Engineer: The target is a bacterial CBS domain-containing protein: MKVKDVMLEEIPKLSRNDGLLKAVGLFSSFDLDIIPVVDEDNNYIGVVRKRDLIWPFLSFLEEDTERGISVVMDYPSIYLIDDVMEWDYPSVEGEKDIATAIGMMEAESLEAIPVVEEGRLIGILTNSIILNLFFPETPS

The starting binder is a nanobody, numbered sequentially along its chain rather than by an antibody scheme: QVQLVESGGGLVQPRGSLRLSCAASGFTSSILLVSWYRQAPGKEREMVSTILIENGRTNYSDSVKGRFTISRDNAKNTVYLHMNSLKPEDTAVYYCNAVTFSSDPWGQGTQVTVSS

Predicted starting complex, target first:
């Protein structure tokens, strides 16, 4: 069983020149902990982690006594994906066996890993996908 | 399927104003966010502004902050870019982009030219 046989293929992706609000919107809409970053040719170059976006937001939050917490923000130092992305995040080739990919994710404590083919992004493998392989909801 | 069509580009004098429109058709209820990008000759495409459809939150690049405003009209399935205080460096092809659960379609682009 190859990684490419089970991976999630239709995933959101980001570019270095995207704004952080786009990443926030994608994380709120997709059930993913990371979003891959690609160049103009779809080469995989890194990720943005959901948790890495939370810390910068806390610096810019303001409590509004009428509406609770509100965002009164200027991101002068953190406003592009390029400023927050992780360049050295592991990836796995789509031709690898699932067991190899699980071993990589465990060794690096990853809940998801980008899947590549000759350096180009082709999907993502997540812990949720792996669990569904072993514990399918509908065995038929 | 979602299709996007930009309009409203043209030739304008410095300090002038334009309003760009990004009209969406097809499965528009699937749209999660809309962004404007621009690309000047010989340069990489760059983000200009983003709007999240669910909650109306907006973001701007530093180069346009305070001059441009993104807004939407949900009844018309249209996102606008209101461009004020235009400068020659704003000259570019402006593209709208949407992200849906299954795709991220682009419009064809509209040319904005600010005379120097």
């Amino acid at each position: 069983m190859k990684v490419k046989d089970v991976m999630l293929e239709e995933i959101p992706k980001l570019s270095r020149n995207d704004g952080l609000l786009k990443a926030v919107g994608l994380f709120s809409s997709f059930d993913l902990d990371i979003i891959p970053v690609v160049d103009e040719d779809n080469n995989y170059i890194g990720v943005v982690r959901k948790r890495d976006l939370i810390w910068p937001f806390l610096s810019f939050l303001e409590e509004d006594t009428e509406r609770g917490i509100s965002v009164v923000m200027d991101y002068p130092s953190i406003y592009l994906i390029d400023d927050v992305m992780e360049w050295d995040y592991p990836s796995v080739e789509g031709e690898k066996d699932i067991a190899t990919a699980i071993g990589m994710m465990e060794a690096e404590s990853l809940e998801a890993i980008p899947v590549v083919e000759e350096g180009r992004l082709i999907g993502i493998l997540t812990n949720s996908i792996i669990l569904n392989l072993f514990f399918p909801e509908t065995p038929s | 399927q979602v299709q996007l069509v930009e309009s409203g580009g043209g030739l304008v004098q410095p300090r002038g104003s334009l309003r760009l429109s990004c009209a969406a058709s097809g499965f528009t209820s699937s749209i999660l966010l809309v962004s404007w990008y621009r690309q000047a000759p010989g340069k990489e495409r760059e983000m200009v502004s983003t709007i999240l459809i669910e909650n109306g939150r907006t973001n701007y690049s530093d180069s346009v902050k305070g001059r441009f405003t993104i807004s939407r009209d949900n009844a018309k399935n249209t996102v606008y870019l209101h461009m004020n205080s235009l400068k020659p460096e704003d000259t570019a092809v402006y593209y709208c982009n949407a992200v849906t659960f299954s795709s991220d379609p682009w419009g064809q682009g509209t040319q904005v030219t600010v005379s120097s």

How does it sit?

Analyst: All the structures and binding changes here are computed by a prediction model, and none is a laboratory measurement. The nanobody covers a largely hydrophobic helix and its flanking loops. In CDR1, L32 rests on target S29 and F30, and L33 on target K22 and G25. In CDR2, L52, R57 and N59 gather around target L21, with L52 also reaching G25. In CDR3, V99 meets target L26, and F101 lies against target S29 and F30.

The framework takes part too. Its Y37 hydrogen-bonds to target D18 and K22, and K65 forms a salt bridge with target D74. Binder E44 hydrogen-bonds to target N17 but sits near the like charge of target E40.

Engineer: What does D104Q do in CDR3?

Analyst: Binder D104 has no lasting contact with the target. The mutant ranks far lower than the starting design, which stays. The model cannot place it reliably, and the original contacts do not explain why removing this charge costs so much.

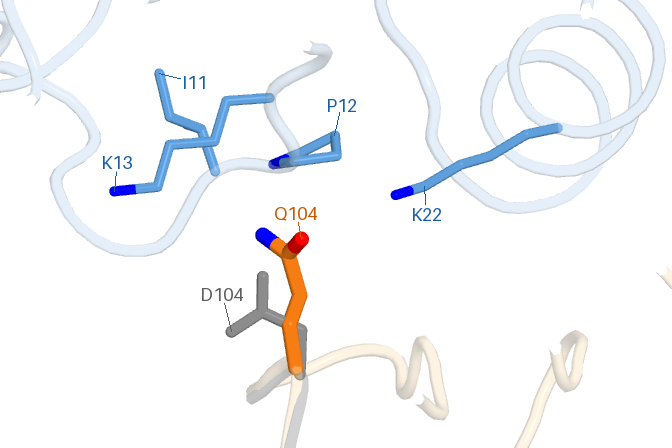
D104Q is overlaid on the earlier pose near target I11, P12, K13 and K22, with the old side chain gray, the new one orange and target residues blue. Only one of the repeated predictions is pictured each time, with dashes for its possible hydrogen bonds; some don't hold up in repeat predictions, and the text doesn't count them.

Engineer: What about F101M together with D104Q?

Analyst: The ring of binder F101 lies on target S29 and F30, while D104 has no steady partner. Predicted binding is much weaker, and the mutant's position on the target is uncertain. D104Q alone already causes a large drop, so this says little about methionine.

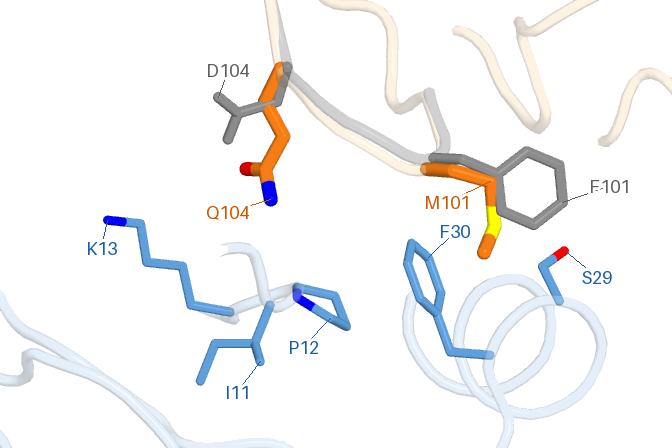
D104Q and F101M are overlaid on the earlier pose beside target I11, P12, K13, S29 and F30.

Engineer: And F101L alone?

Analyst: This trades the aromatic ring against target S29 and F30 for a smaller, branched side chain. The mutant is inferior by the score to the starting design. No dependable arrangement emerges, but leucine may lack the reach or shape to cover that end of the helix.

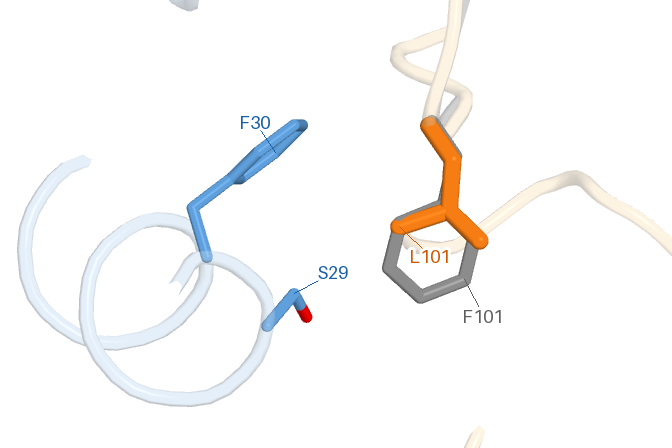
F101L is shown with target S29 and F30.

Engineer: How does the combination of L32F, E54T and F101K fare?

Analyst: Binder L32 and F101 share the patch at target S29 and F30, and E54 in CDR2 makes no consistent contact. The mutant comes out far behind in the prediction, with no trustworthy placement. A bulkier residue and a new charge could both disturb the packing around target F30, although no single change can be blamed.

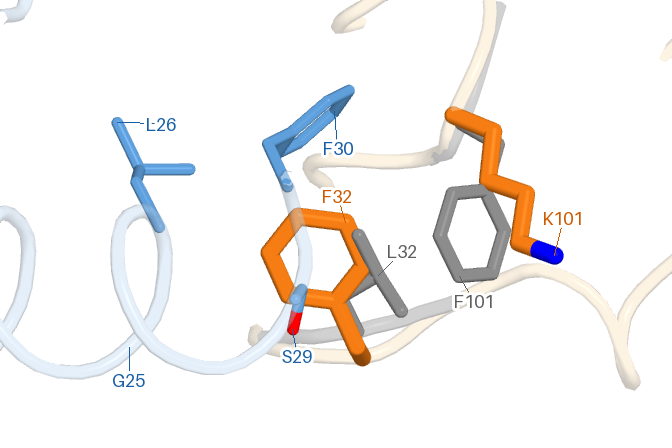
L32F and F101K are overlaid on the earlier pose with target G25, L26, S29 and F30.

Engineer: What happens with T100E?

Analyst: Binder T100, in CDR3, only grazes target F30. The mutant ranks far lower, so the starting design is still the best design so far. Its contacts cannot be read with confidence. A carboxylate may be unwelcome near that hydrophobic patch, or the loop may depend on threonine for its shape.

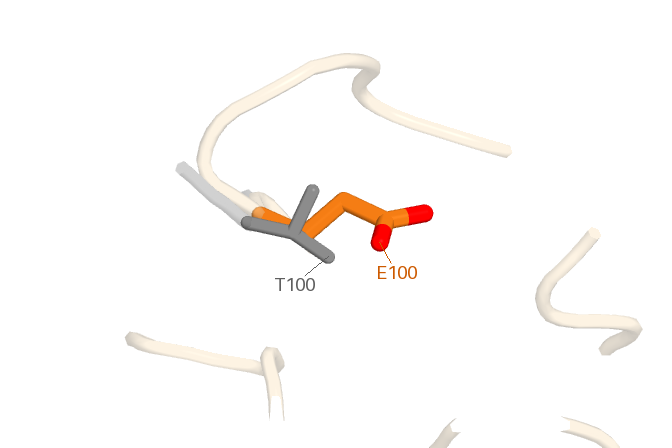
T100E is shown with no target residue close enough to be drawn.

Engineer: What about N59D in CDR2?

Analyst: Binder N59 leans on target L21. Predicted binding is much stronger, and this mutant becomes the best design so far. D59 still leans on L21, while binder Y37 loses its hydrogen bond to target K22, so the contacts do not account for the gain. Aspartate is nearly the same size as asparagine, which suggests an effect of charge or hydrogen-bonding preference, though no salt bridge appears.

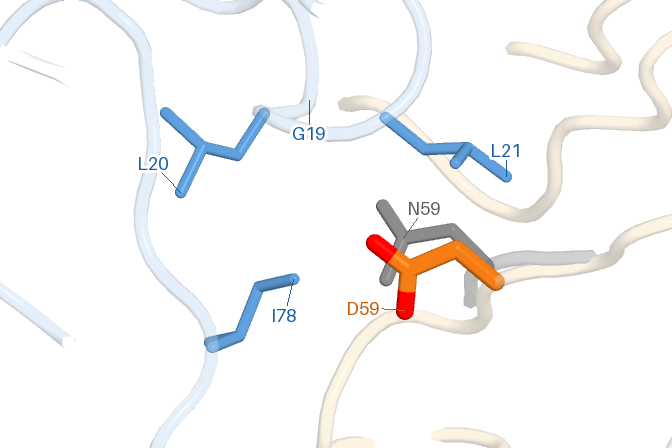
N59D is shown among target G19, L20, L21 and I78.

Engineer: With D59 carried forward, what does L32N do?

Analyst: Binder L32 covers target S29 and F30. The mutant is far inferior by the score and is set aside. The model finds no convincing way to seat it. Asparagine is roughly leucine's size but polar, and its amide would probably give up contact with water for little return against a phenyl ring.

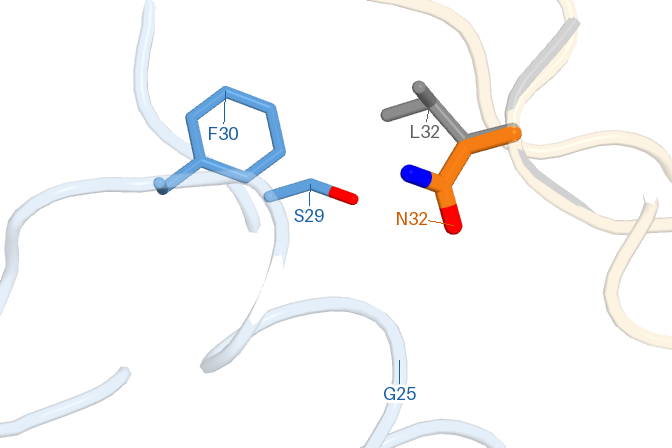
L32N is overlaid on the earlier pose near target G25, S29 and F30.

Engineer: And L33Y with S102T?

Analyst: In the best design so far, binder L33 nestles against target K22 and L26, and S102 in CDR3 brushes target E10. The mutant ranks far lower, and its binding geometry is unresolved. Tyrosine may be too large for a position so close to the helix, but its effect cannot be separated from that of S102T.

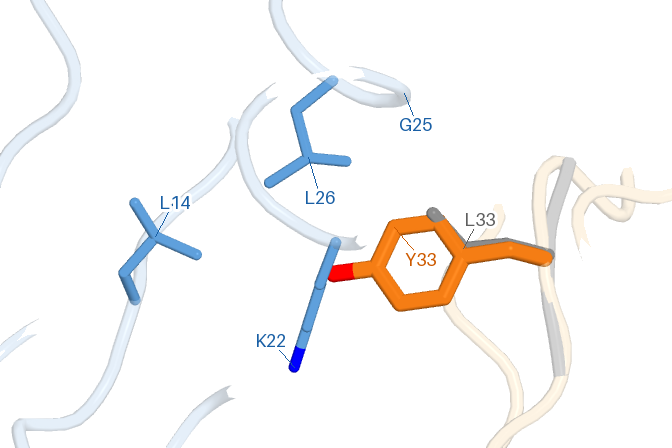
L33Y is overlaid on the earlier pose with target L14, K22, G25 and L26.

Engineer: What comes of R57M, T58S and D104Q together?

Analyst: Binder R57 lies along target L21, T58 just reaches the same residue, and D104 has no steady contact. The mutant comes out ahead in the prediction, so all three changes join D59 in the best design so far.

M57 keeps the contact with target L21, and S58 remains at its edge. Q104 now hydrogen-bonds to the backbone of target K13, and binder Y37 regains its bond to target K22. Methionine plausibly suits a leucine neighbor better than charged arginine does, and glutamine reaches farther than aspartate, but the credit belongs to the set. D104Q alone ranks far lower in the starting design, so its effect may depend on the residues that accompany it.

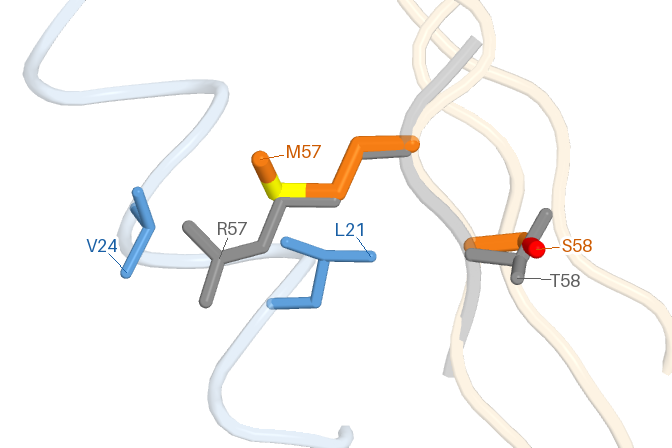
R57M and T58S are shown beside target L21 and V24.

Engineer: From there, what about M57F and F101M?

Analyst: Binder M57 rests on target L21, and F101 now only skims target F30. The mutant ranks about level with the best design so far, and neither change is kept. F57 makes just a glancing contact with L21, whereas M101 settles against F30. A loss at one site may offset a gain at the other, or both may matter little.

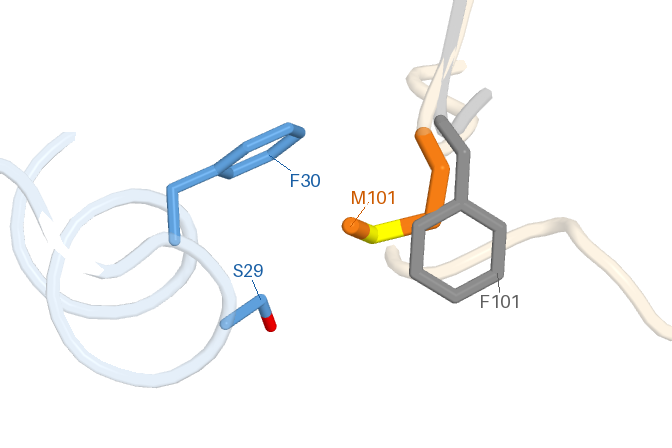
F101M is shown next to target S29 and F30.

Engineer: What do D59N and Q104D do?

Analyst: Binder D59 currently contacts target L21 and S77, and Q104 bonds to the backbone of target K13. With both starting residues restored, predicted binding is much weaker, so D59 and Q104 stay.

N59 retains only L21, and D104 has no stable partner. The hydrogen bonds from binder Y37 to target K22 and from binder K65 to target S77 also disappear. This agrees with the large gain from N59D alone, although it leaves the share of position 104 unknown.

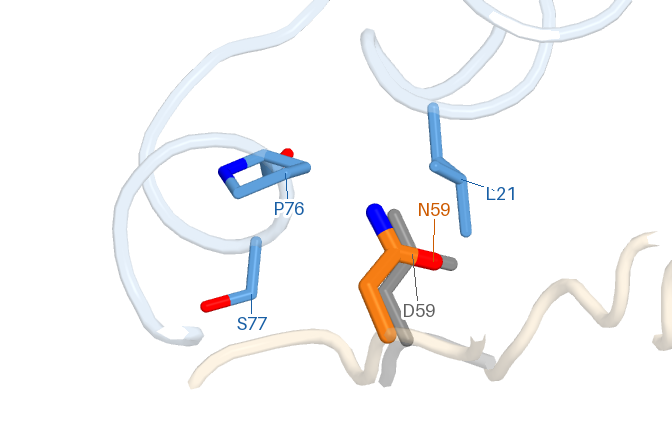
D59N is shown with target L21, P76 and S77.

Engineer: How about L32V with T50L?

Analyst: Binder L32 sits on target S29 and F30, and T50 in CDR2 lightly touches target L21 and K22. The mutant is inferior by the score and is not carried forward.

V32 keeps the same partners, and L50 presses more fully on L21 and K22. Binder L33 shifts from target G25 to L26, and binder V99 picks up target F30. However, binder K65 loses its bond to target S77, and binder E44 comes close to target E40. The pair may nudge the nanobody into a position where the polar losses outweigh the added packing.

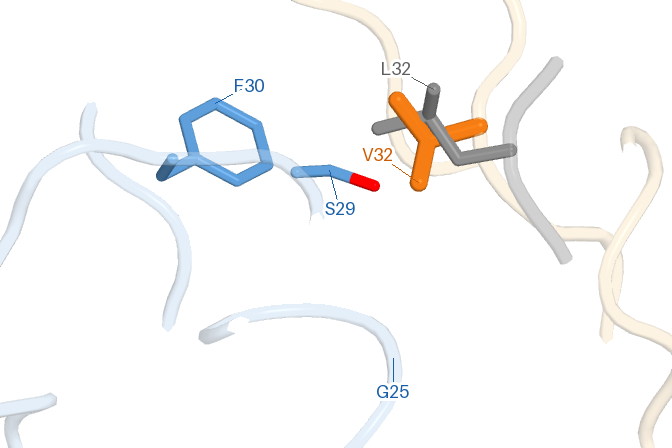
L32V is shown near target G25, S29 and F30.

Engineer: And L52V by itself?

Analyst: Binder L52 spans target L21 and G25. The mutant ranks lower, so leucine stays. V52 holds on to L21 but no longer reaches G25. Glycine has no side chain and leaves a hollow on a helix surface, which leucine is probably long enough to fill and valine is not.

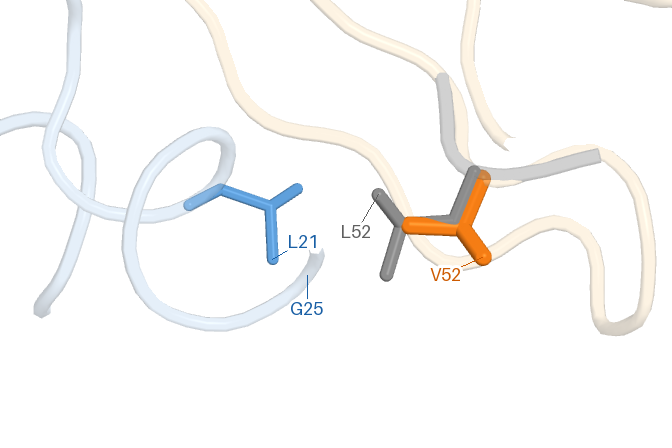
L52V is shown with target L21 and G25.

Engineer: What is the result of L33W, S35R and F101V?

Analyst: Binder L33 lies against target K22 and G25. S35, also in CDR1, has a faint contact with target K22, as F101 does with target F30. The mutant comes out far behind in the prediction, with no reliable complex to inspect. Tryptophan could crowd the helix, arginine could repel K22, and valine could fall short of F30. Any of these might contribute.

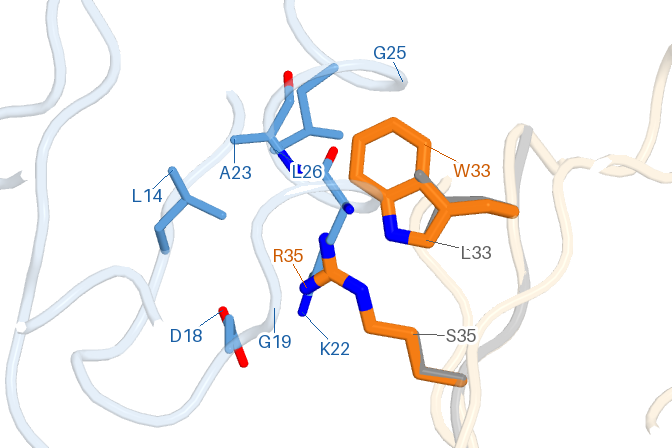
L33W and S35R are overlaid on the earlier pose among target residues including D18, K22, G25 and L26.

Engineer: What about V99A with F101M?

Analyst: Binder V99 sits against target L26, and F101 is at the fringe of target F30. The mutant is superior by the score and becomes the best design so far.

A99 has only a light contact with L26, while M101 fits against F30. Binder L33 gains target L26, D59 gains target I78, and D62 comes to rest on target S77, which loses its hydrogen bond from binder K65. The smaller alanine may let the nanobody settle while flexible methionine adapts to F30. F101M brings no net gain when paired with M57F, and V99A never appears alone, so the improvement belongs to the pair.

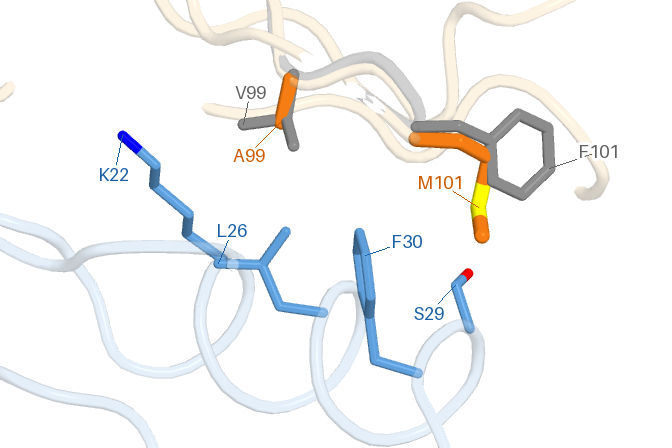
F101M and V99A are shown with target K22, L26, S29 and F30.

Engineer: Which design is best overall?

Analyst: It is the one carrying R57M, T58S, N59D, V99A, F101M and D104Q. It ranks far higher than the starting design, and its interface is predicted with confidence.

Its sequence is: QVQLVESGGGLVQPRGSLRLSCAASGFTSSILLVSWYRQAPGKEREMVSTILIENGMSDYSDSVKGRFTISRDNAKNTVYLHMNSLKPEDTAVYYCNAATMSSQPWGQGTQVTVSS

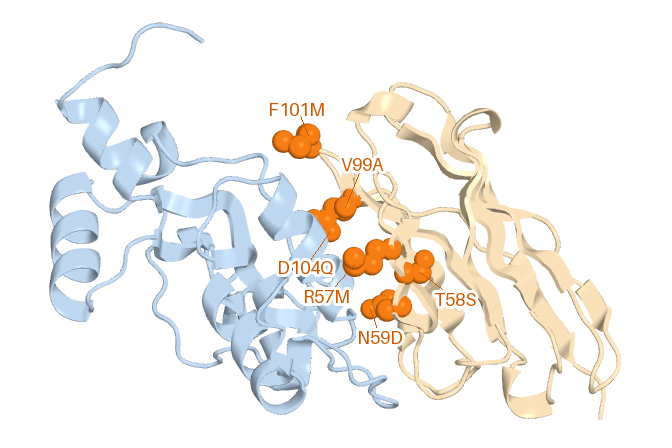
The whole final complex is shown with the target pale blue, the binder pale orange and the side chains that differ from the start as orange spheres.

Engineer: What does this target want from a binder?

Analyst: The predictions favor medium-sized hydrophobic side chains along the helix. Binder L32 and M101 cover target F30, L33 lies across target K22, G25 and L26, and L52 and M57 meet target L21, with L52 extending to G25. A small alanine at binder position 99 is favored in company with M101.

The clearest single preference is for aspartate at binder position 59, beside target L21 and I78, though the reason is uncertain. Nearby, binder M47 rests on target G19 and I78, and T50 on target K22. Hydrogen bonds complete the modelled interface: binder Y37 to target D18 and K22, N97 to target K22, D62 to target S77, and the R45 backbone to target N17. Binder K65 and Q104 bond to the target backbone at Y75 and K13, respectively. Most of these supporting positions are never varied, so their importance is inferred from the structure.

The predictions disfavor polar asparagine at binder position 32, shorter valine at 52, glutamate at 100 and leucine at 101. Large aromatics at 32 or 33 and positive charges at 35 or 101 also look unfavorable, but that evidence comes only from mutants with several changes.